Client: The target is a thioredoxin-like fold domain-containing protein from Pseudomonadota.

Target sequence: MTLSGAASAGDDLVQARSFKADARAAARQKIPIMVLFSSPECHYCERVKREYLIPMQKDPAYRKKVIIREVTVDANTPLTDFDGTATTEATFAAFSKVFMVPTVKVFDARGNEASEAIVGLLIADFYFGYLEAAIEEGTRKMRGK

Starting minibinder: QRSESAEARIQYLFQQYAQIVKDLDDPEEAEEAEKILKELMELTKENGDEENYYQARFNLKIIEKILNQ

The two are predicted to dock like this:
């Protein structure tokens, strides 16, 4: 059990457990699923989470725009894929061709990549803009634009 | 003392790596990516850049899994 105030459930990104369930929510709201591929050993991943993704996950405006999930690329934790297939975080990351952490990918409700992947940590002044552009492109594709 | 040119080279190599792996299509590209990460590990170690050393080391583990397929 995480201690209150210092260890609340809102202190980290939601780990992916069922992309099938996430896809149903994404389809209902017509918003994309943004996935951070990360690892505990990755200092830049922690910066991306702390500076960008956790604040976005907490922001009510972004909860209406994007579903945010984390996949740990070297973990064998069970994960249900977009089509309902049982897999693991590591296998899903490999299948998604994630060869660097941090990597952010945006998916539609069918599990297709809906925007260009954001690979690595770019210059900080531009990173937020890349995230926003990826969300906007993913949303546009889901709404037939 | 570590030079600004070493820091610039480290950033350049990370950007080269990211570019290669964004659209990784064949074994020659994976071998090139591995070489870049090994150079990054050496350069960051010499420059005392612990954060980038561990970043390069972790990404090397990812690429080596591909090369062992």
């Amino acid at each position: 059990m995480t201690l209150s105030g210092a260890a609340s459930a809102g202190d980290d990104l939601v780990q992916a457990r069922s992309f099938k369930a996430d896809a149903r929510a994404a389809a209902r709201q017509k918003i994309p699923i943004m996935v951070l591929f990360s690892s505990p050993e990755c200092h830049y991943c922690e910066r991306v989470k702390r500076e960008y993704l956790i604040p976005m996950q907490k922001d009510p405006a972004y909860r209406k725009k994007v579903i945010i999930r984390e996949v740990t690329v070297d973990a064998n934790t069970p994960l249900t894929d977009f089509d309902g297939t049982a897999t693991t975080e590591a296998t899903f990351a490999a299948f998604s061709k994630v060869f660097m952490v941090p990597t952010v990918k945006v998916f539609d409700a069918r599990g297709n990549e809906a925007s260009e992947a954001i690979v690595g940590l770019l210059i900080a002044d531009f990173y937020f803009g890349y995230l926003e552009a990826a969300i906007e492109e993913g949303t546009r594709k889901m709404r037939g634009k | 003392q570590r030079s600004e040119s070493a820091e610039a080279r480290i950033q350049y190599l990370f950007q080269q790596y990211a570019q290669i792996v964004k659209d990784l299509d064949d074994p020659e590209e994976a071998e090139e990516a591995e070489k870049i990460l090994k150079e990054l590990m050496e350069l960051t170690k010499e420059n005392g850049d612990e954060e980038n050393y561990y970043q390069a080391r972790f990404n090397l583990k990812i690429i080596e899994k591909i090369l062992n397929q």

Consultant: All structures and outcomes here are computed predictions, untested by experiment.

Client: What do the binder substitutions F14L, A18M and L24A do?

Consultant: They alter helix 1 and the following loop of a design with no reliably placed complex. Predicted affinity falls. The mutant cannot be placed either, so no contacts explain why. The starting design remains the running best.

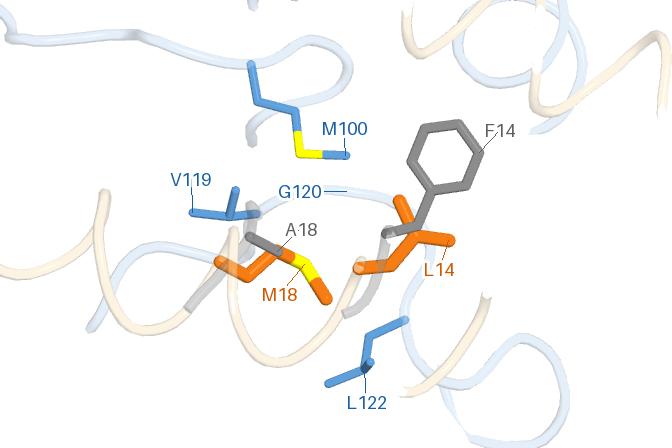
A18M and F14L near target Met100, Val119, Gly120 and Leu122, with old side chains gray, new ones orange and target residues blue. Throughout, dashed lines are the polar contacts of just the one model drawn; the text follows the consensus of the predictions, so the two can differ.

Client: And E46K in helix 2, with Q55H and I62L in helix 3?

Consultant: The old residues have no dependable contacts. Predicted affinity rises sharply, making this the running best. Binder His55 meets target Tyr44 and Val101, hydrogen-bonding to the latter's backbone, while binder Leu62 nestles against target Val73, Phe99 and Met100, a hydrophobic patch suited to leucine. These two probably matter more than binder Lys46, which makes no lasting contact.

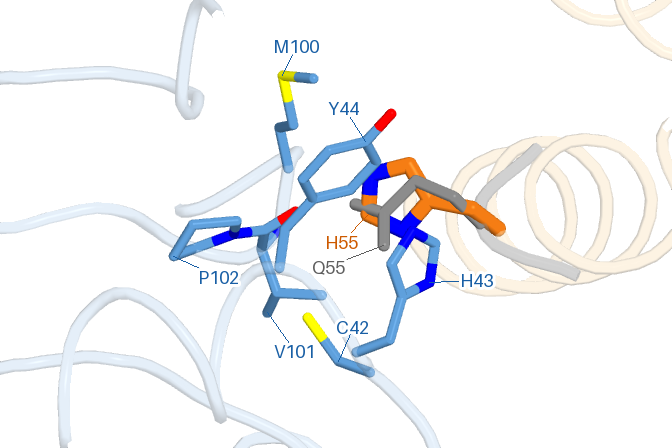
Q55H beside target Tyr44 and Val101.

Client: What about L24M, E51D and L62V?

Consultant: Binder Leu24 touches target Phe99, Glu51 in binder helix 3 touches target His43, and binder Leu62 covers the hydrophobic patch. Predicted affinity falls steeply, and no clear binding mode survives. The shorter valine and aspartate may not reach their partners.

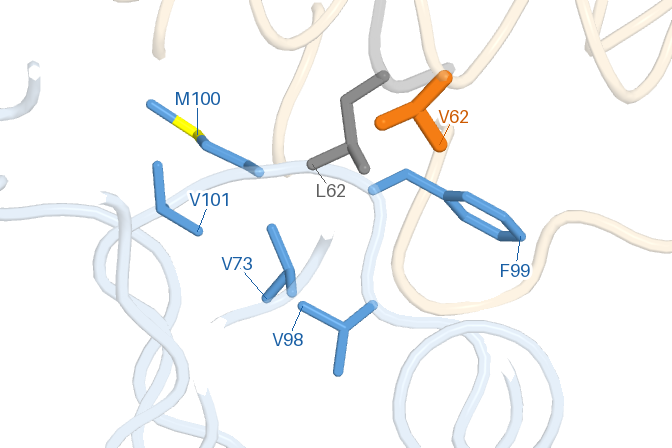
L62V near target Val73, Phe99 and Met100.

Client: Y17L, I63L and L67A?

Consultant: Tyr17 in binder helix 1 lies against target Phe99 and Met100, hydrogen-bonding to the Phe99 backbone. Binder Ile63 also touches that phenylalanine; binder Leu67 has no stable partner. Predicted affinity falls. Binder Leu63 keeps its contact, but leucine at 17 retains only target Met100 and lacks a hydroxyl for the hydrogen bond, a plausible cause.

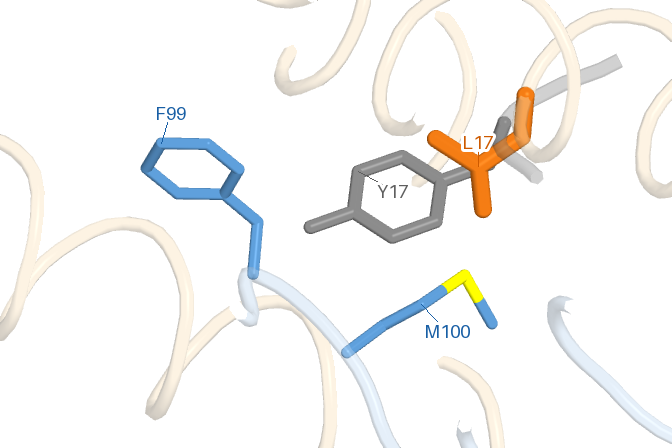
Y17L beside target Phe99 and Met100.

Client: How about K22N, N59Y and L62W?

Consultant: Lys22 in binder helix 1 forms a salt bridge with target Glu116 and touches Val119. Binder Asn59, a turn from Leu62 on the patch, contacts target Met100 and hydrogen-bonds to the Val101 backbone. There is a large fall in predicted affinity, and placement becomes uncertain. The bulky rings may crowd the interface while polar links disappear.

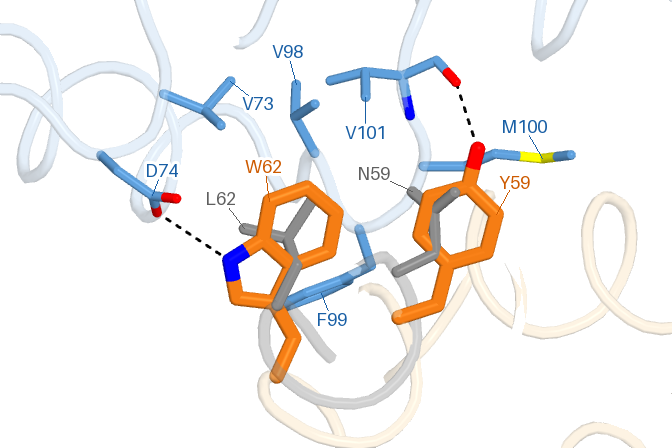
L62W and N59Y near target Val73, Met100 and Val101.

Client: Y17P with L62M?

Consultant: Both original residues contact target Phe99 and Met100. Predicted affinity falls a long way, leaving no trustworthy complex. Proline probably distorts helix 1 besides removing the tyrosine's hydrogen bond, so methionine's share is unclear.

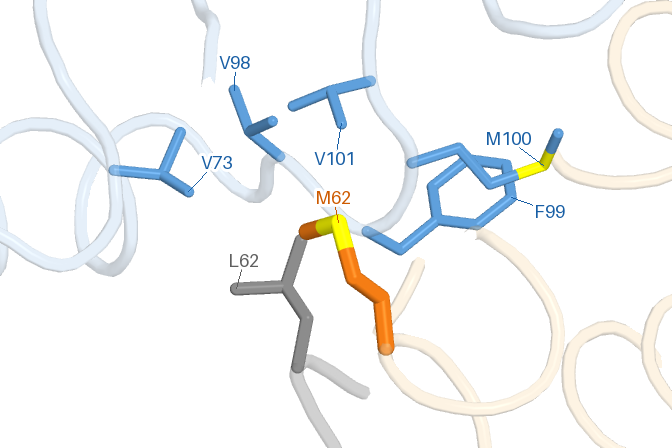
L62M near target Val73, Phe99 and Met100.

Client: What happens with Q15V, V21L and E51K?

Consultant: The outgoing residues touch target Leu122, Phe99 and His43, respectively. Predicted affinity falls sharply. With no credible arrangement to inspect, crowding by leucine in helix 1 and the charge reversal are only guesses.

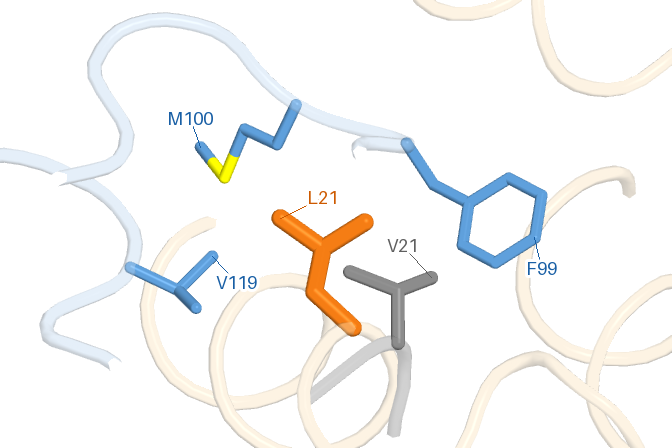
V21L, overlaid on the running best's pose, near target Phe99, Met100 and Val119.

Client: Q15A, K22A and H55Y?

Consultant: Binder Gln15 touches target Leu122, binder Lys22 pairs with target Glu116, and binder His55 meets target Tyr44 and Val101. Predicted affinity is about level, so the running best stands. The tyrosine keeps histidine's contacts and adds target Cys42, His43 and Met100. Its larger ring may offset the lost Leu122 contact and salt bridge, or those may matter little.

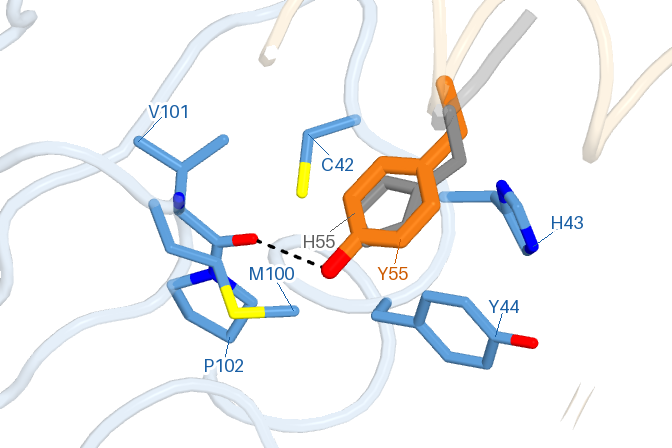
H55Y beside target Cys42, His43, Tyr44 and Val101.

Client: And A18V, N52P and L62I?

Consultant: Binder Ala18 sits against target Met100 and Val119, binder Asn52 hydrogen-bonds to target Tyr44, and binder Leu62 occupies the patch. Predicted affinity falls heavily, and the binder has no settled position. Proline may disturb helix 3, and beta-branched side chains may fit poorly at the other sites.

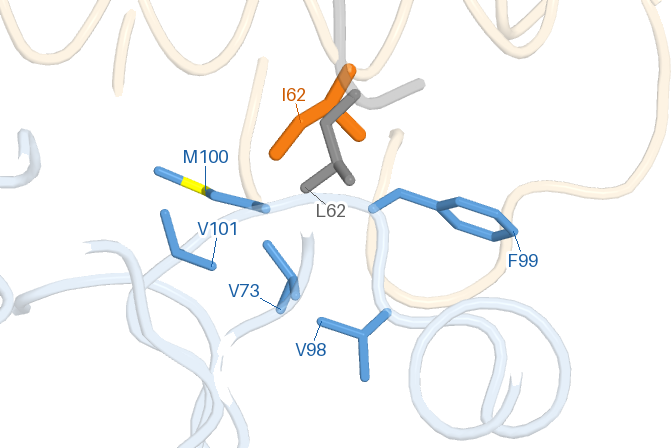
L62I near target Val73, Phe99 and Met100.

Client: What of I63L with I66V?

Consultant: Both helix 3 isoleucines rest on target Phe99. Predicted affinity rises, and this becomes the running best. Both replacements keep that contact and binder Leu67 joins them, while binder Val66 and Gln69 reach target Ala94. The helix end seems to seat better, although binder His55 loses its backbone hydrogen bond and Tyr17 its packing against target Phe99.

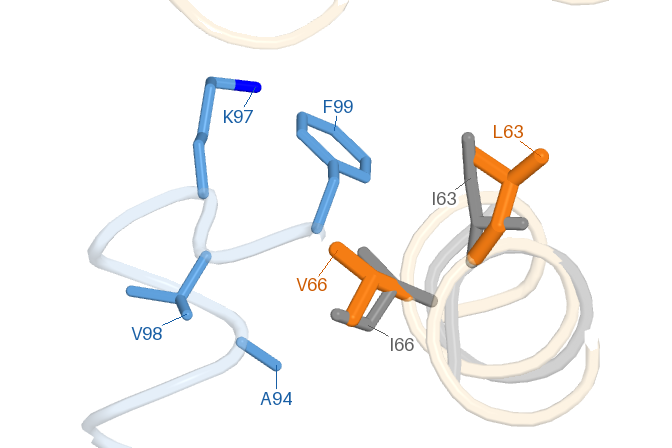
I66V and I63L near target Ala94 and Phe99.

Client: From there, D26T and H55D?

Consultant: The binder's loop residue Asp26 has no regular partner, and its His55 leans on target Tyr44. Predicted affinity falls. The new aspartate keeps that contact and hydrogen-bonds to target His43, but binder Glu51 loses its own bond to that histidine. Perhaps the exchange does not repay partly burying a charge.

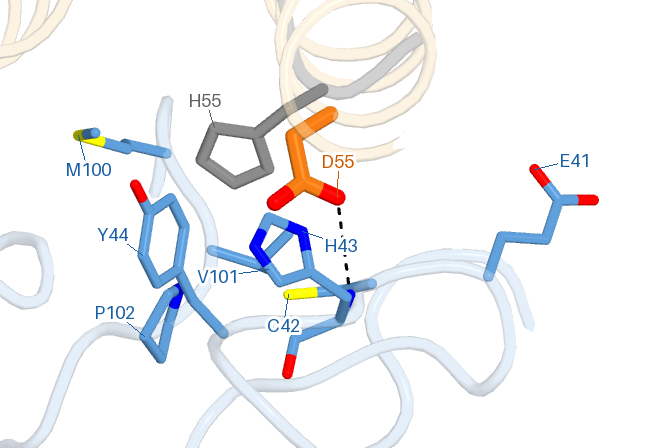
H55D beside target His43 and Tyr44.

Client: H55M, F58D and Q69E?

Consultant: Binder His55 touches target Tyr44; Phe58 in binder helix 3 spans target Ser39, Val73, Asp74 and Val101; the binder's terminal Gln69 contacts target Ala94 and Phe95. The fall in predicted affinity is large. Methionine still reaches target Tyr44, but the glutamate only grazes Ala94, and the aspartate sits near target Glu41. Trading a broad ring for charge repulsion likely hurts most.

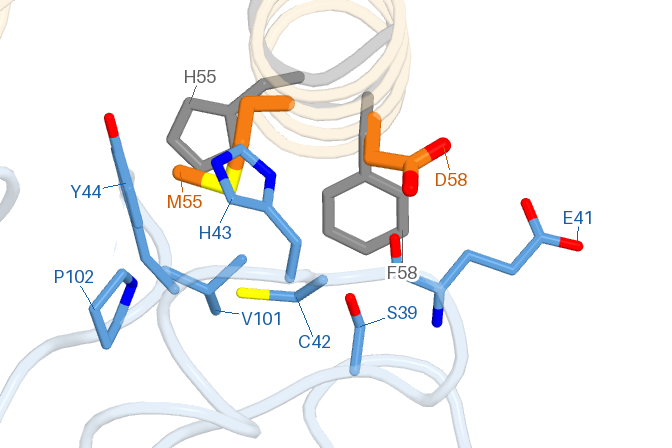
H55M and F58D near target Ser39, Glu41 and Tyr44.

Client: How do L62F and L67A fare?

Consultant: Both leucines touch target Phe99, the first also Val73 and Met100. Predicted affinity falls greatly. The new ring keeps those partners, but binder Phe58 loses target Val73 and Asp74, suggesting crowding. The alanine also gives up target Phe99, so either substitution could be responsible.

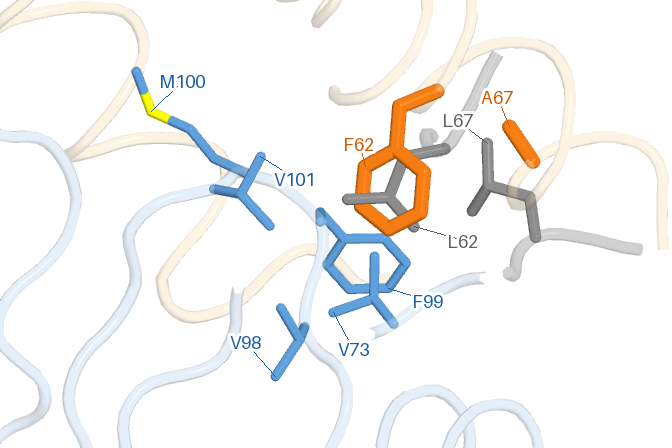
L62F and L67A near target Val73, Phe99 and Met100.

Client: A18R and V66D?

Consultant: Binder Ala18 contacts target Val119, and binder Val66 contacts target Ala94 and Phe99. Here predicted affinity falls. Those contacts persist and arginine adds target Met100, but binder Leu67 leaves target Phe99. Placing charges against nonpolar surfaces probably costs more than a new salt bridge from binder Lys61 to target Glu41 returns.

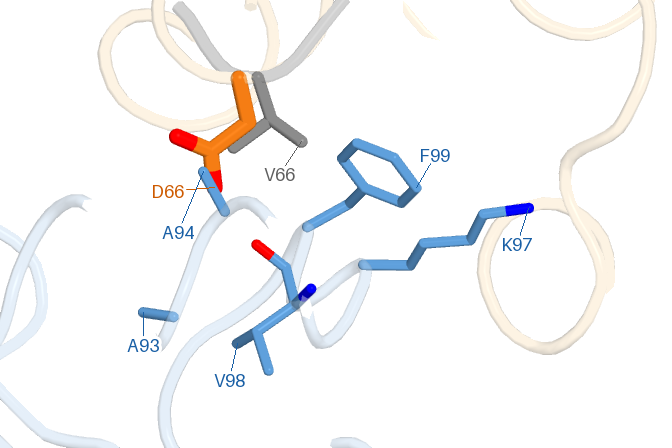
V66D near target Ala94 and Phe99.

Client: What about Y17L with H55A?

Consultant: The tyrosine hydrogen-bonds to the target's Phe99 backbone, and the histidine rests on target Tyr44. Predicted affinity falls steeply. Both interactions vanish, though leucine still touches target Met100. The binder has probably lost an anchor on each of two helices.

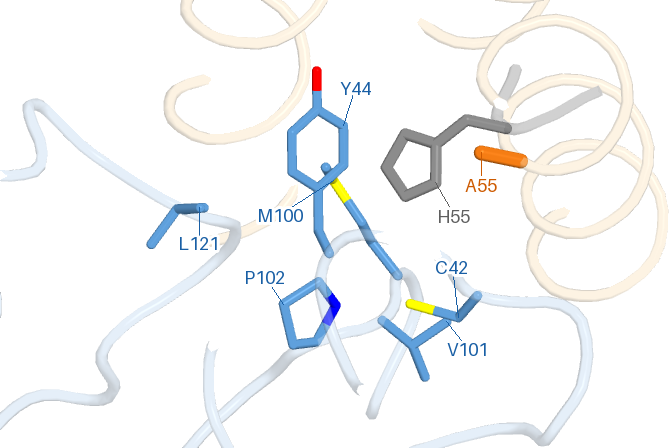
H55A near target Tyr44 and Val101.

Client: K22A with H55D?

Consultant: Binder Lys22 engages target Glu116 and Val119; binder His55 has target Tyr44. Predicted affinity falls. The salt bridge goes, and aspartate bonds to the backbone of target His43 and Tyr44 while binder Glu51 again loses its hydrogen bond. Since K22A was tolerated alongside H55Y, aspartate is the likelier cause.

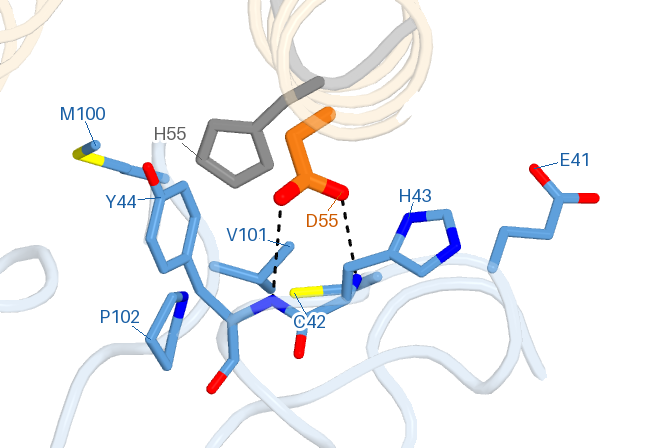
H55D near target Cys42, His43 and Tyr44.

Client: V21A, E51I and K65W?

Consultant: Binder Val21 touches target Phe99, binder Glu51 hydrogen-bonds to target His43, and Lys65 in binder helix 3 skims target Val73, Asp74 and Ala90. Predicted affinity rises, giving a new running best. Alanine keeps target Phe99, isoleucine lies against His43 without the bond, and tryptophan merely brushes target Ala90 and Ala94. The contacts do not explain the gain.

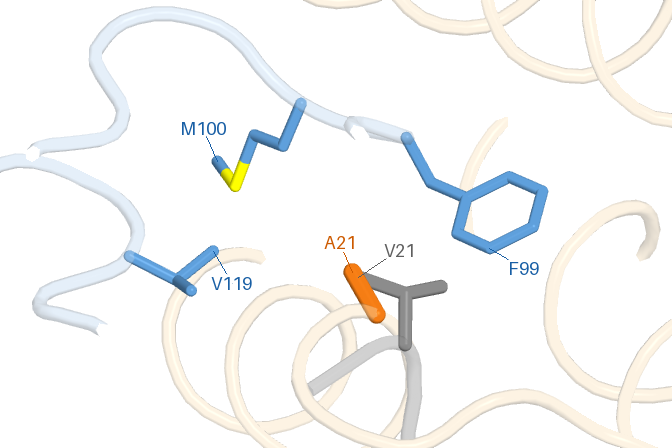
V21A near target Phe99, Met100 and Val119.

Client: And F14Q, A21V and Q69D?

Consultant: Binder Phe14 grazes target Met100, while binder Ala21 and Gln69 touch target Phe99 and Ala94, respectively. Predicted affinity falls sharply. The new glutamine makes only glancing contacts, valine keeps target Phe99, and aspartate loses Ala94. Valine was tolerated earlier, so the other two substitutions seem more suspect.

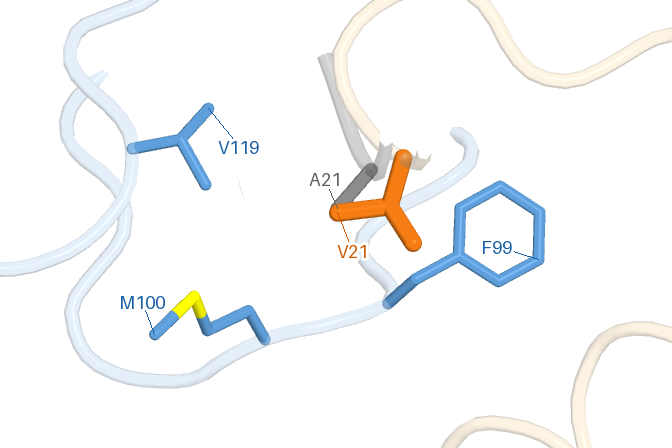
A21V near target Phe99, Met100 and Val119.

Client: What do A21T, H55R and V66E do?

Consultant: Binder Ala21 and Val66 share target Phe99, the valine also meets Ala94, and binder His55 contacts target Tyr44. Predicted affinity falls far, with no reliable complex. Polar and charged replacements plausibly suit these largely nonpolar partners poorly.

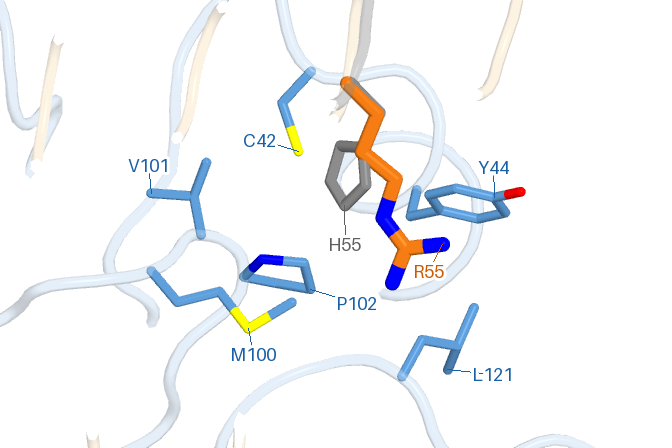
H55R, overlaid on the running best's pose, near target Tyr44 and Val101.

Client: Which design is best overall?

Consultant: The one carrying V21A, E46K, E51I, Q55H, I62L, I63L, K65W and I66V. Its interface is confidently modelled, and its predicted affinity is far above the starting design's.

Final sequence: QRSESAEARIQYLFQQYAQIAKDLDDPEEAEEAEKILKELMELTKKNGDEINYYHARFNLKLLEWVLNQ

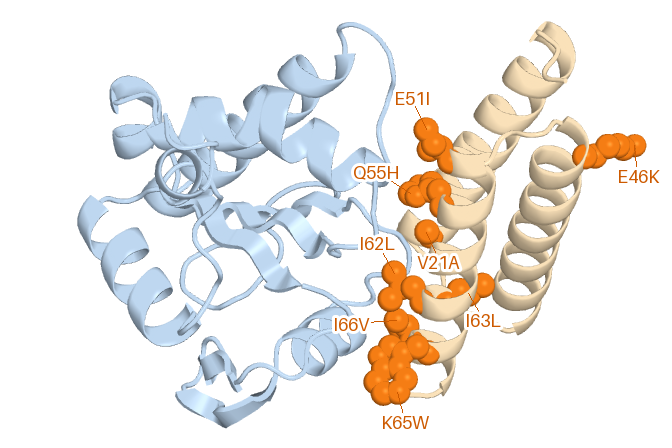
The whole final complex, target pale blue and binder pale orange, with side chains that differ from the start as orange spheres.

Client: So what does this target want?

Consultant: The predictions favor hydrophobic cover around target Phe99 and Met100, centered on binder Leu62 and supported by Ala21, Leu24, Leu63, Val66 and Leu67. They favor side chains that hydrogen-bond to the target backbone, binder Tyr17 to Phe99 and binder Asn59 to Val101. Rings suit two more sites: binder Phe58 over target Val73 and Val101, and histidine, or perhaps tyrosine, at binder position 55 against target Tyr44. The salt bridge to target Glu116 looks less essential.

In the binder, they argue against replacing Leu62, placing charges at 55, 58 or 66, enlarging Ala18, or putting proline in the contacting helices. Every mutant combines substitutions, so each preference remains an inference.